# A nanobody against an archaeal cyclophilin TM1367-like protein

The target, a cyclophilin TM1367-like domain-containing protein from Archaea, presents a chemically mixed site. Flexible, charged lysines lie among aromatic rings, a proline and exposed loop backbone. A binder has to cover the nonpolar patches while leaving the polar groups with partners or access to water.

Target sequence: MFKFCVEVQSMTKKENEQNVAPGKEFVFKLPSGIVVGKAKNLREFKEIVKVAPLDSVVYHAKGKHFGAWLKMLGQPQLASELGRLQINDDAIARTLVLRAVSK

Starting nanobody: EVQLVESGGGLVQPGGSLRLSCVGSGRTISDYDMGWYRQAPGQEPEFLARILSTGTTYYADSVKGRFTISRDLAKSTVYLQMDYLKPEDTAVYYCNADADWRADDAWGQGTQVTVSS

Here is the predicted structure of the unmutated complex.
């Protein structure tokens, strides 16, 4: 049972660095629409969540924006985990998202 | 592919109220984060309010407490209730539909609001 395998392990190893197509980046925004970052792969996504304004992280988490993009990136388990988050206290939103994406 | 049409603008006296409507067609608005912006001549567009597809609302500080965003999904309509209007609220008001994480927005053509005695 190989997901194909031979020379192929390098592609699987680089899932965190696999870029989306141009124009398919995750656009981090404030509720006002101001762009505060763009992520073209999972590694960049995680880094931007660490440093983006808290309001942006809260906005995207409460809007359930992460899941569709993560599914497109081939991360359906991660998309499901983030979709189950309940943000009852905005102050901890970044921590909750970071814990989910670090699994 | 969602089309947006604003209505309800007009002339109103200071201290008055007005309700703007934005009707979406082509696609249901339930999947969009809907917003209101305004632009006065010679100024940059100003964000006013947003209601997420999940129901969460956001307001700019300049209008918080005076403006209320709401929606009626059955009518595919987003509203902006504007109370205690001031001359500085005079502008063209635009409805916006934003599809999740993308930068690709749909905009209406705008409706004029003039607050003058």
């Amino acid at each position: 049972m190989f997901k194909f395998c031979v020379e192929v392990q390098s592609m699987t190893k680089k899932e965190n660095e696999q870029n989306v197509a141009p124009g398919k980046e995750f656009v981090f925004k404030l509720p006002s629409g101001i762009v505060v970052g763009k992520a073209k792969n999972l590694r960049e996504f995680k880094e931007i969540v660490k440093v983006a304004p808290l309001d942006s992280v809260v906005y995207h988490a409460k809007g359930k924006h992460f899941g569709a993009w993560l599914k497109m990136l081939g991360q359906p388990q991660l998309a499901s985990e983030l979709g189950r988050l309940q943000i009852n206290d905005d102050a901890i939103a970044r921590t909750l998202v970071l814990r989910a994406v670090s699994k | 592919e969602v089309q947006l049409v604003e209505s309800g603008g007009g002339l109103v006296q200071p201290g008055g109220s007005l309700r703007l409507s934005c009707v979406g067609s082509g696609r249901t608005i339930s999947d969009y984060d809907m917003g209101w912006y305004r632009q006065a001549p010679g100024q940059e567009p100003e964000f006013l309010a947003r209601i997420l597809s999940t129901g969460t609302t956001y307001y700019a500080d300049s209008v918080k407490g005076r403006f209320t965003i709401s929606r009626d999904l059955a009518k595919s309509t987003v509203y902006l209730q504007m109370d205690y209007l001031k001359p500085e609220d005079t502008a063209v008001y635009y409805c916006n539909a934003d599809a999740d994480w993308r930068a690709d927005d749909a905009w209406g053509q705008g409706t004029q609001v003039t607050v003058s005695s």

Residues are numbered sequentially along each chain, not by an antibody scheme. All structures and outcomes here were computed by a model, without any experimental check.

In the starting complex, the nanobody's framework residues Tyr37 and Phe47 met the target's Pro31–Ser32 loop. Asp33 in CDR1 hydrogen-bonded to target Tyr59 and His65, CDR2 covered target Pro31, Tyr59 and Lys62–Lys64, and CDR3 reached target Lys29, Trp69 and Met72. Each round modified the reference, the best design up to that point, and was compared with it.

## Round 1: Thr56→Tyr, Trp101→Phe, Arg102→Gly

Together these substitutions improved predicted binding, and the variant became the reference. In CDR2, Tyr56 lay against target Lys62, which threonine had only grazed. In CDR3, Phe101 kept the tryptophan's contacts with target Lys24, Trp69 and Met72, exchanging Phe26 for Ala68. Gly102 brushed target Gly23, Glu25 and Val27, where arginine had found no lasting partner. Binder Asp33 lost its bond to target Tyr59, and binder Asp100 its contact with His65. This round alone could not apportion the credit.

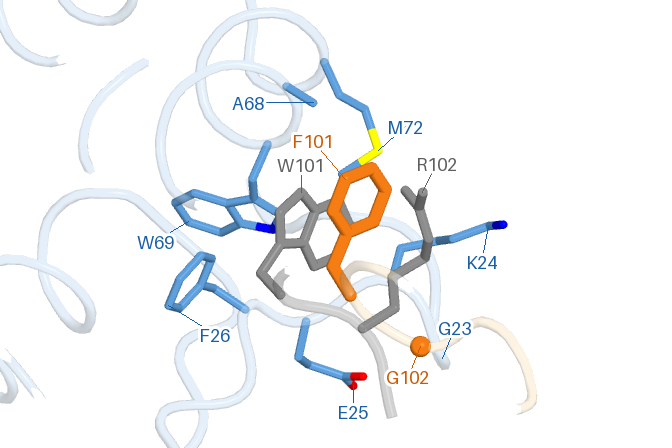
Trp101→Phe and Arg102→Gly near target Lys24, Trp69 and Met72, with the old binder laid onto the new pose, old side chains gray, new ones orange and target residues blue. The close-ups each come from a single predicted structure, whose polar contacts are dashed; the discussion ignores those that don't recur across predictions.

## Round 2: Ser53→Arg

Predicted binding was essentially unchanged, and the reference stood. Serine in this CDR2 position had skimmed target Gly63, and arginine added only a glancing contact with His65, suggesting a position at the rim of the interface.

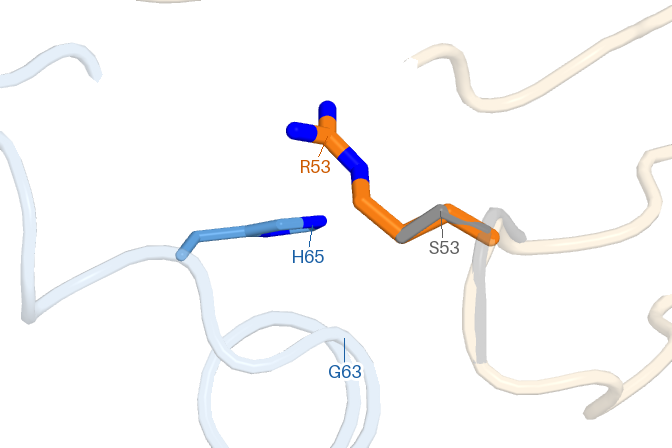
Ser53→Arg beside target Gly63 and His65.

## Round 3: Thr28→Ser, Leu52→Met, Gly102→Ser

The combination brought a predicted loss and was dropped. Binder position 28, in CDR1, stayed clear of the target. Met52 kept leucine's contact with target Tyr59 and added Gly63, while Ser102 lost glycine's faint contacts. These small shifts offered no clear explanation.

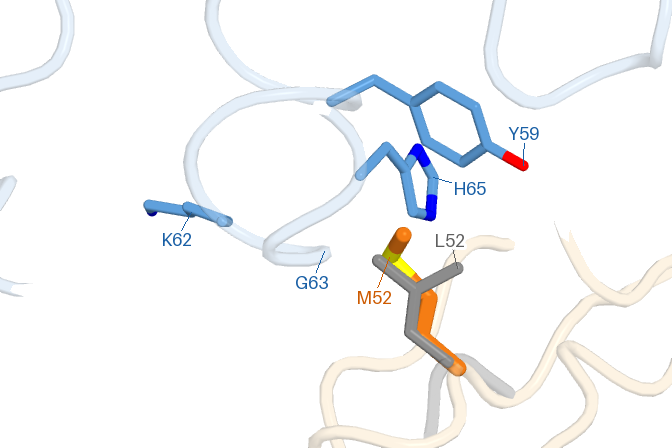
Leu52→Met among target Tyr59, Lys62, Gly63 and His65.

## Round 4: Tyr58→Trp, Asp98→Ser, Phe101→Tyr

There was no appreciable predicted gain or loss, so the reference was retained. Trp58 in CDR2 still covered target Pro31 and Tyr59 and also reached Lys62, and Tyr101 matched phenylalanine's contacts. Ser98 in CDR3 gave up a salt bridge to target Lys29. Either each change was tolerated or their effects cancelled.

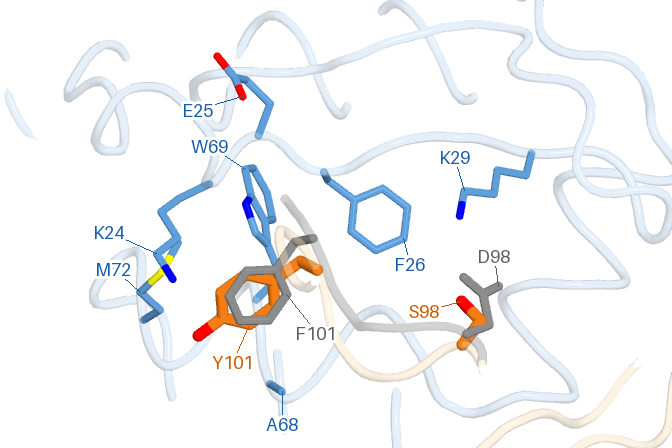
Phe101→Tyr and Asp98→Ser with target Lys24, Lys29, Trp69 and Met72.

## Round 5: Tyr56→Thr

This reversion reduced predicted binding, and Tyr56 stayed. Threonine again scarcely reached target Lys62, isolating the tyrosine's contribution. An aromatic face can shelter a lysine's methylene chain while leaving its charged tip solvated, which probably explained the preference.

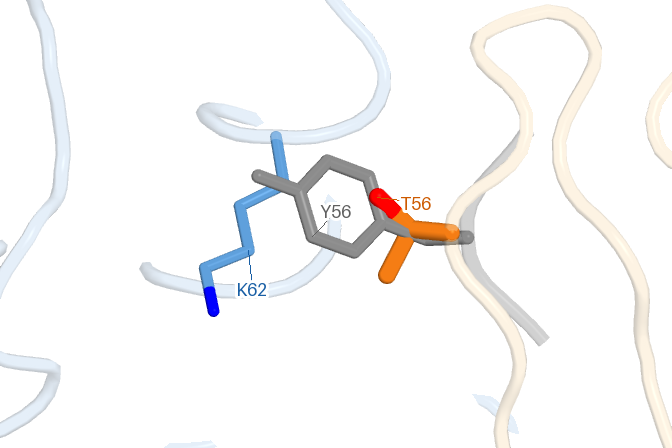
Tyr56→Thr next to target Lys62.

## Round 6: Ser53→Asn, Tyr58→Leu, Asp98→Glu

A large predicted loss ruled out this variant. The model could not place it reliably, so its contacts were unknown. Removing the binder ring that had covered target Pro31 and Tyr59 was a plausible cause, although the other substitutions could not be excluded.

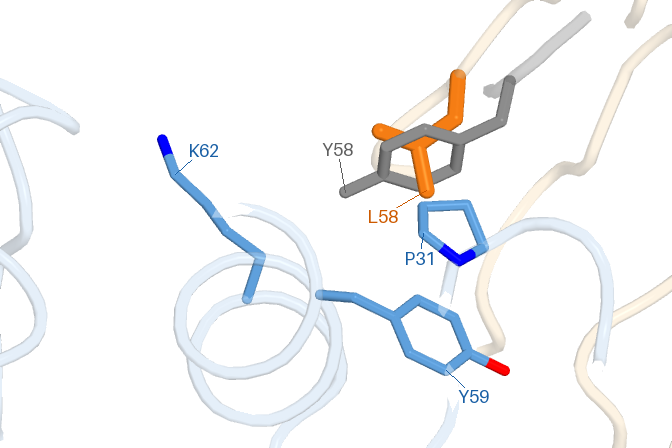
Tyr58→Leu with target Pro31, Tyr59 and Lys62.

## Round 7: Asp33→Leu

Predicted binding fell sharply with this single substitution, which was rejected. The binder's aspartate had hydrogen-bonded to target His65, and the variant had no dependable binding geometry. Leucine is similar in size but cannot form that bond, so the polar pairing appeared to be important.

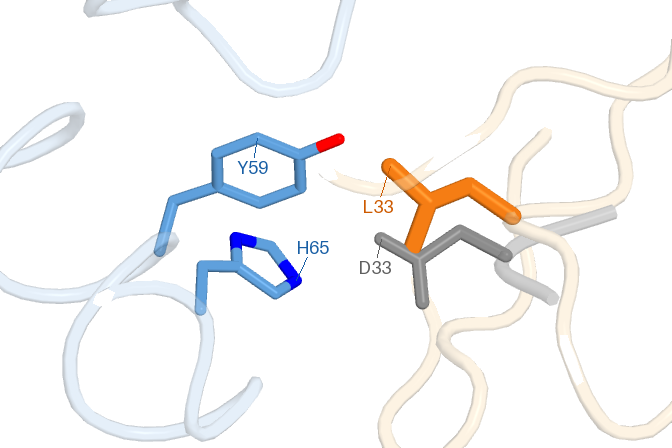
Asp33→Leu facing target Tyr59 and His65.

## Round 8: Thr54→Asp, Tyr56→Trp, Phe101→Asp

The variant showed a large predicted loss and was discarded, its placement uncertain. In the reference, binder Thr54 had bonded to the backbone of target Lys62 and fitted against Gly63 and Lys64. Aspartate could have disturbed that fit, while a carboxylate at 101 would poorly suit the nonpolar surface of target Trp69 and Met72. The effect of Trp56 could not be separated.

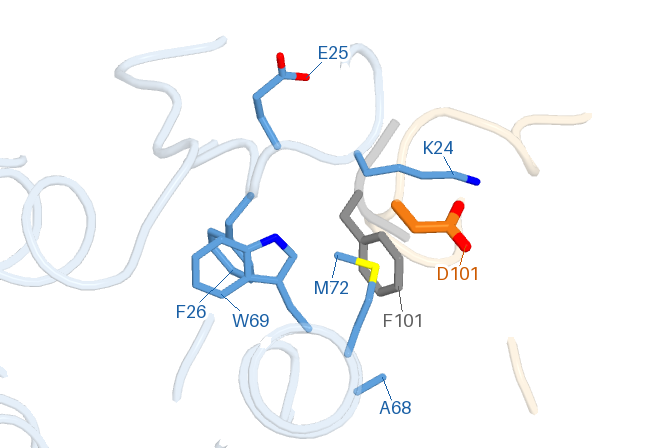
Phe101→Asp near target Ala68, Trp69 and Met72, with the variant laid onto the earlier design's pose.

## Round 9: Tyr56→Val, Tyr58→Met, Phe101→Gly

Predicted binding was greatly reduced, and the reference held. Val56 still met target Lys62, and Met58 touched Pro31, Val58 and Tyr59 on the target, but Gly101 left the Trp69–Met72 patch uncovered. Renewed contacts from binder Asp33 to target Tyr59 and binder Asp100 to His65 did not compensate. The combined loss of aromatic surface was the likely cost.

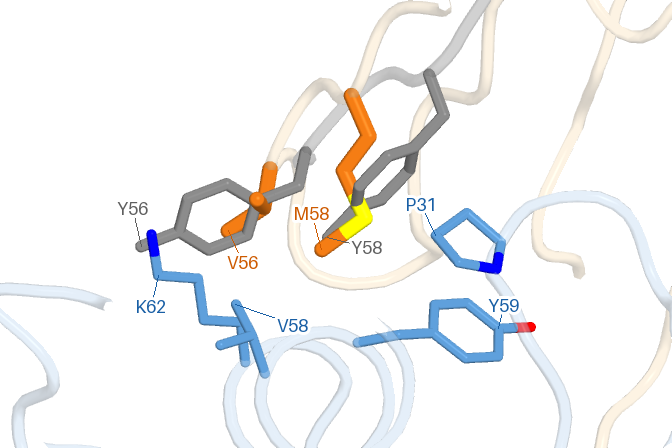
Tyr58→Met and Tyr56→Val against target Pro31, Val58, Tyr59 and Lys62.

## Round 10: Leu52→Trp, Tyr56→Ser, Ala99→Gly

These substitutions produced a steep predicted loss and were not kept. No trustworthy complex emerged. Tryptophan may have crowded the space leucine occupied against target Tyr59, and serine removed the ring beside Lys62. Binder Ala99 had only grazed target Lys29, though glycine might have loosened CDR3.

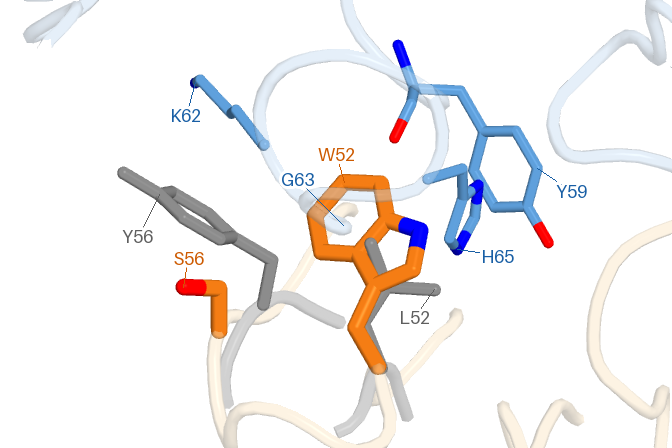
Leu52→Trp and Tyr56→Ser near target Tyr59 and Lys62.

## Round 11: Asp98→Thr

A predicted gain made this variant the new reference. The salt bridge to target Lys29 disappeared, and threonine formed no steady contact of its own. Nearby, binder Asp100 regained target His65, and binder Phe101 shifted from Lys24 to Phe26. Exposed salt bridges often barely repay the cost of shedding water, and CDR3 may have settled better without this one. The contacts did not establish the cause.

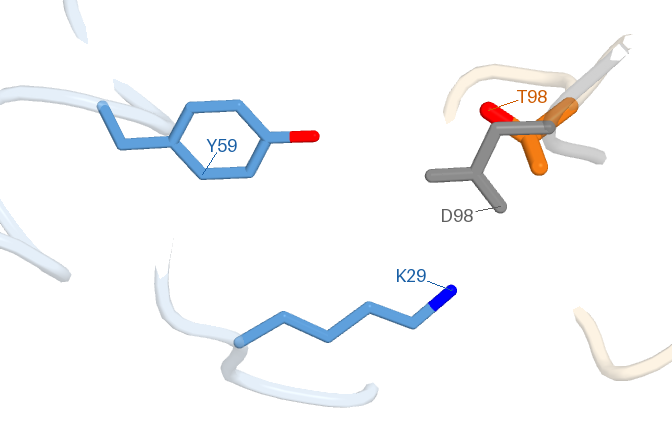
Asp98→Thr near target Lys29 and Tyr59.

## Round 12: Asp100→Thr

The substitution left predicted binding about the same and was not adopted. Threonine kept the aspartate's contact with target His65 but not Ala68, and binder Phe101 lost target Phe26. A negative charge seemed unnecessary here.

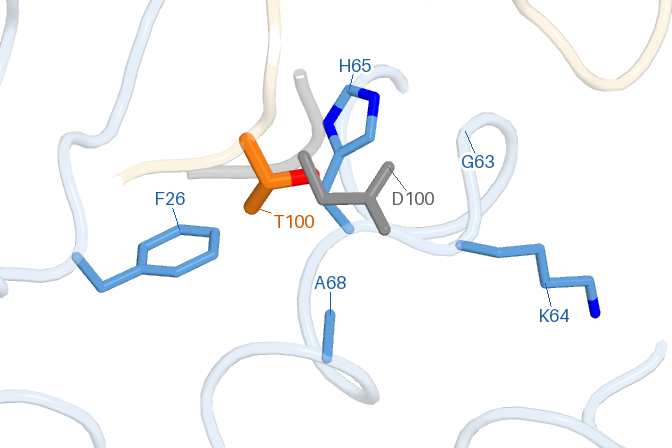
Asp100→Thr with target Phe26, His65 and Ala68.

## Round 13: Arg50→Asn, Thr54→Asp, Asp100→Asn

Predicted binding was severely reduced, leaving the reference in place. The variant's orientation was unresolved. Binder Arg50 in CDR2 had lain along target Tyr59 and bonded to the Pro31 backbone, a reach asparagine lacks. With Thr54 also replaced, two backbone anchors were at risk, which seemed a likelier cause than the modest change at 100.

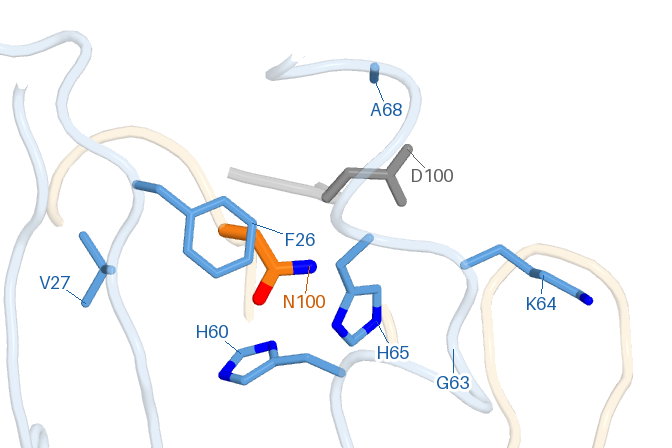
Asp100→Asn near target Lys64, His65 and Ala68.

## Round 14: Arg50→Leu, Tyr56→Asp, Gly102→Leu

This set was rejected after a large predicted loss. The model gave no credible arrangement. Leu50 could not supply arginine's hydrogen bond to target Pro31, and Asp56 offered target Lys62 an opposite charge but no ring. Either could have contributed, and the role of Leu102 remained unknown.

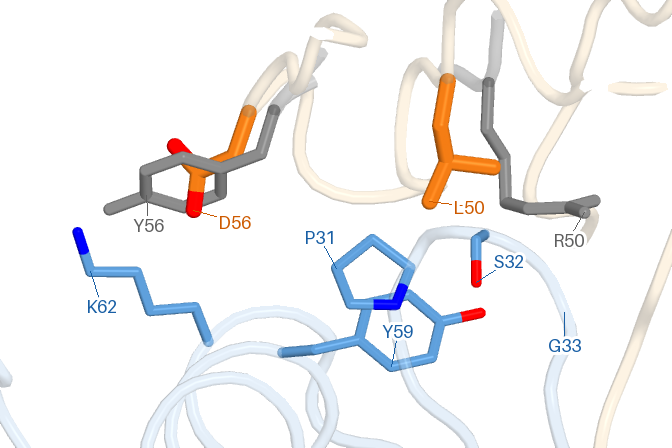
Arg50→Leu and Tyr56→Asp with target Pro31, Tyr59 and Lys62.

## Round 15: Asp33→Arg, Tyr56→Asn, Asp100→Ile

The outcome was a heavy predicted loss, and none of the substitutions was carried forward. Contacts could not be assigned reliably. Arginine put a long cation where aspartate had paired with target His65, and Asn56 removed the ring from target Lys62. Both positions had already proved sensitive, so little could be inferred about Ile100.

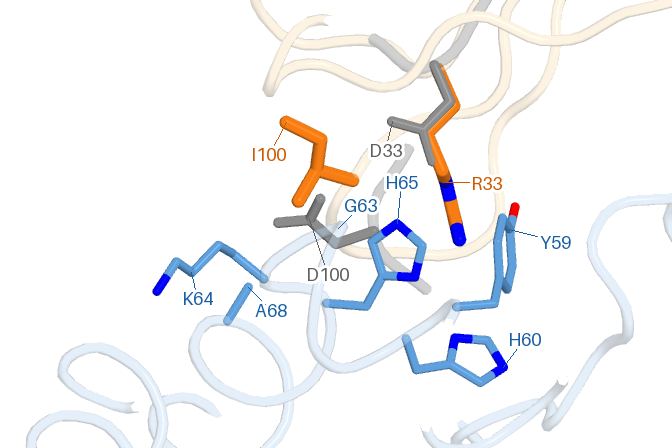
Asp100→Ile and Asp33→Arg near target Tyr59, His65 and Ala68, with the variant laid onto the earlier design's pose.

## Round 16: Ser53→Arg, Thr98→Phe, Gly102→Glu

Predicted binding improved, and this variant replaced the reference. Phe98 rested against target Lys29 and Gly33, which threonine had not engaged. Glu102 exchanged glycine's faint contacts for packing against target Val27 and a salt bridge with Lys38. Binder Phe101 returned to target Lys24, leaving Phe26 and Ala68, and binder Asp100 left His65. Arg53 remained peripheral and had been neutral alone, so the CDR3 pair probably supplied the gain, in unknown shares.

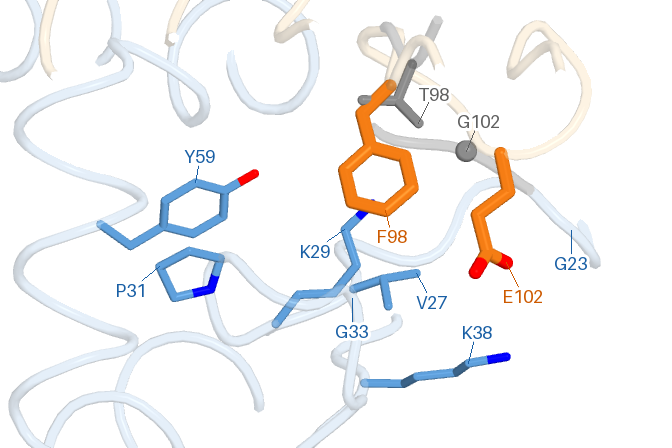
Thr98→Phe and Gly102→Glu with target Val27, Lys29, Gly33 and Lys38.

## Round 17: Arg50→Gly, Arg53→Pro, Phe98→His

A large predicted loss followed, and the variant was set aside. Its binding mode was uncertain. Glycine removed the side chain that spanned target Pro31 and Tyr59, proline may have distorted CDR2, and histidine offered target Lys29 a smaller, more polar ring.

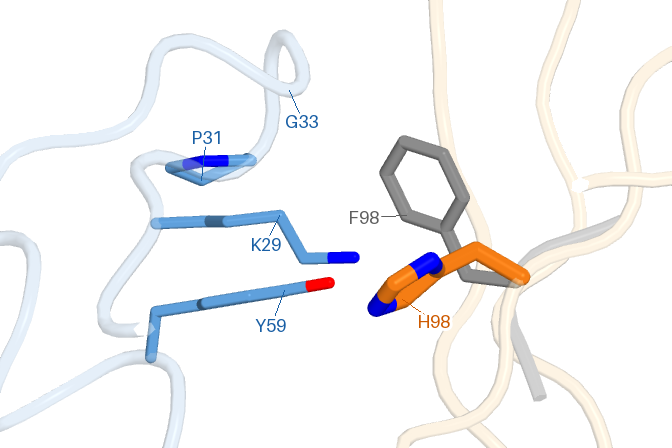
Phe98→His near target Lys29 and Gly33, with the variant laid onto the earlier design's pose.

## The resulting design

The best design came from round 16, with a confidently modelled interface and greatly improved predicted binding over the start. Its net substitutions were Ser53→Arg, Thr56→Tyr, Asp98→Phe, Trp101→Phe and Arg102→Glu.

Final sequence: EVQLVESGGGLVQPGGSLRLSCVGSGRTISDYDMGWYRQAPGQEPEFLARILRTGYTYYADSVKGRFTISRDLAKSTVYLQMDYLKPEDTAVYYCNAFADFEADDAWGQGTQVTVSS

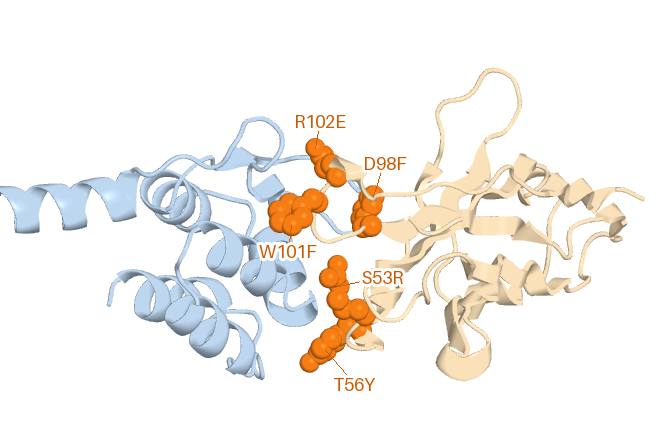
The final complex, with the target pale blue, the binder pale orange and side chains that differ from the start as orange spheres.

## What the target asks of a binder

The predictions favored a polar core flanked by aromatic rings. Binder Asp33 paired with target His65 and Tyr59, while binder Arg50, Thr54 and Tyr37 bonded to the backbone of target Pro31, Lys62 and Ser32, respectively. Binder Leu52 and an aromatic at 58 covered target Tyr59, and binder Phe47 lay against Pro31 and Ser32. Tyr37 and Phe47 were never varied.

Around this core, the predictions favored binder Tyr56 along target Lys62 and a ring at 101 over target Trp69 and Met72. Phe98 beside target Lys29 and Glu102 paired with target Lys38 were favored as a combination. Binder positions 53 and 100 tolerated arginine and threonine, respectively.

The changes to avoid were replacing Asp33 with a nonpolar or positive side chain and removing the ring at 56. On evidence from combined substitutions only, so were shortening Arg50, putting aspartate at 54, and removing the rings at 58 or 101. A lysine on this target did not automatically call for an acid, since at Lys29 the predictions favored giving up the salt bridge.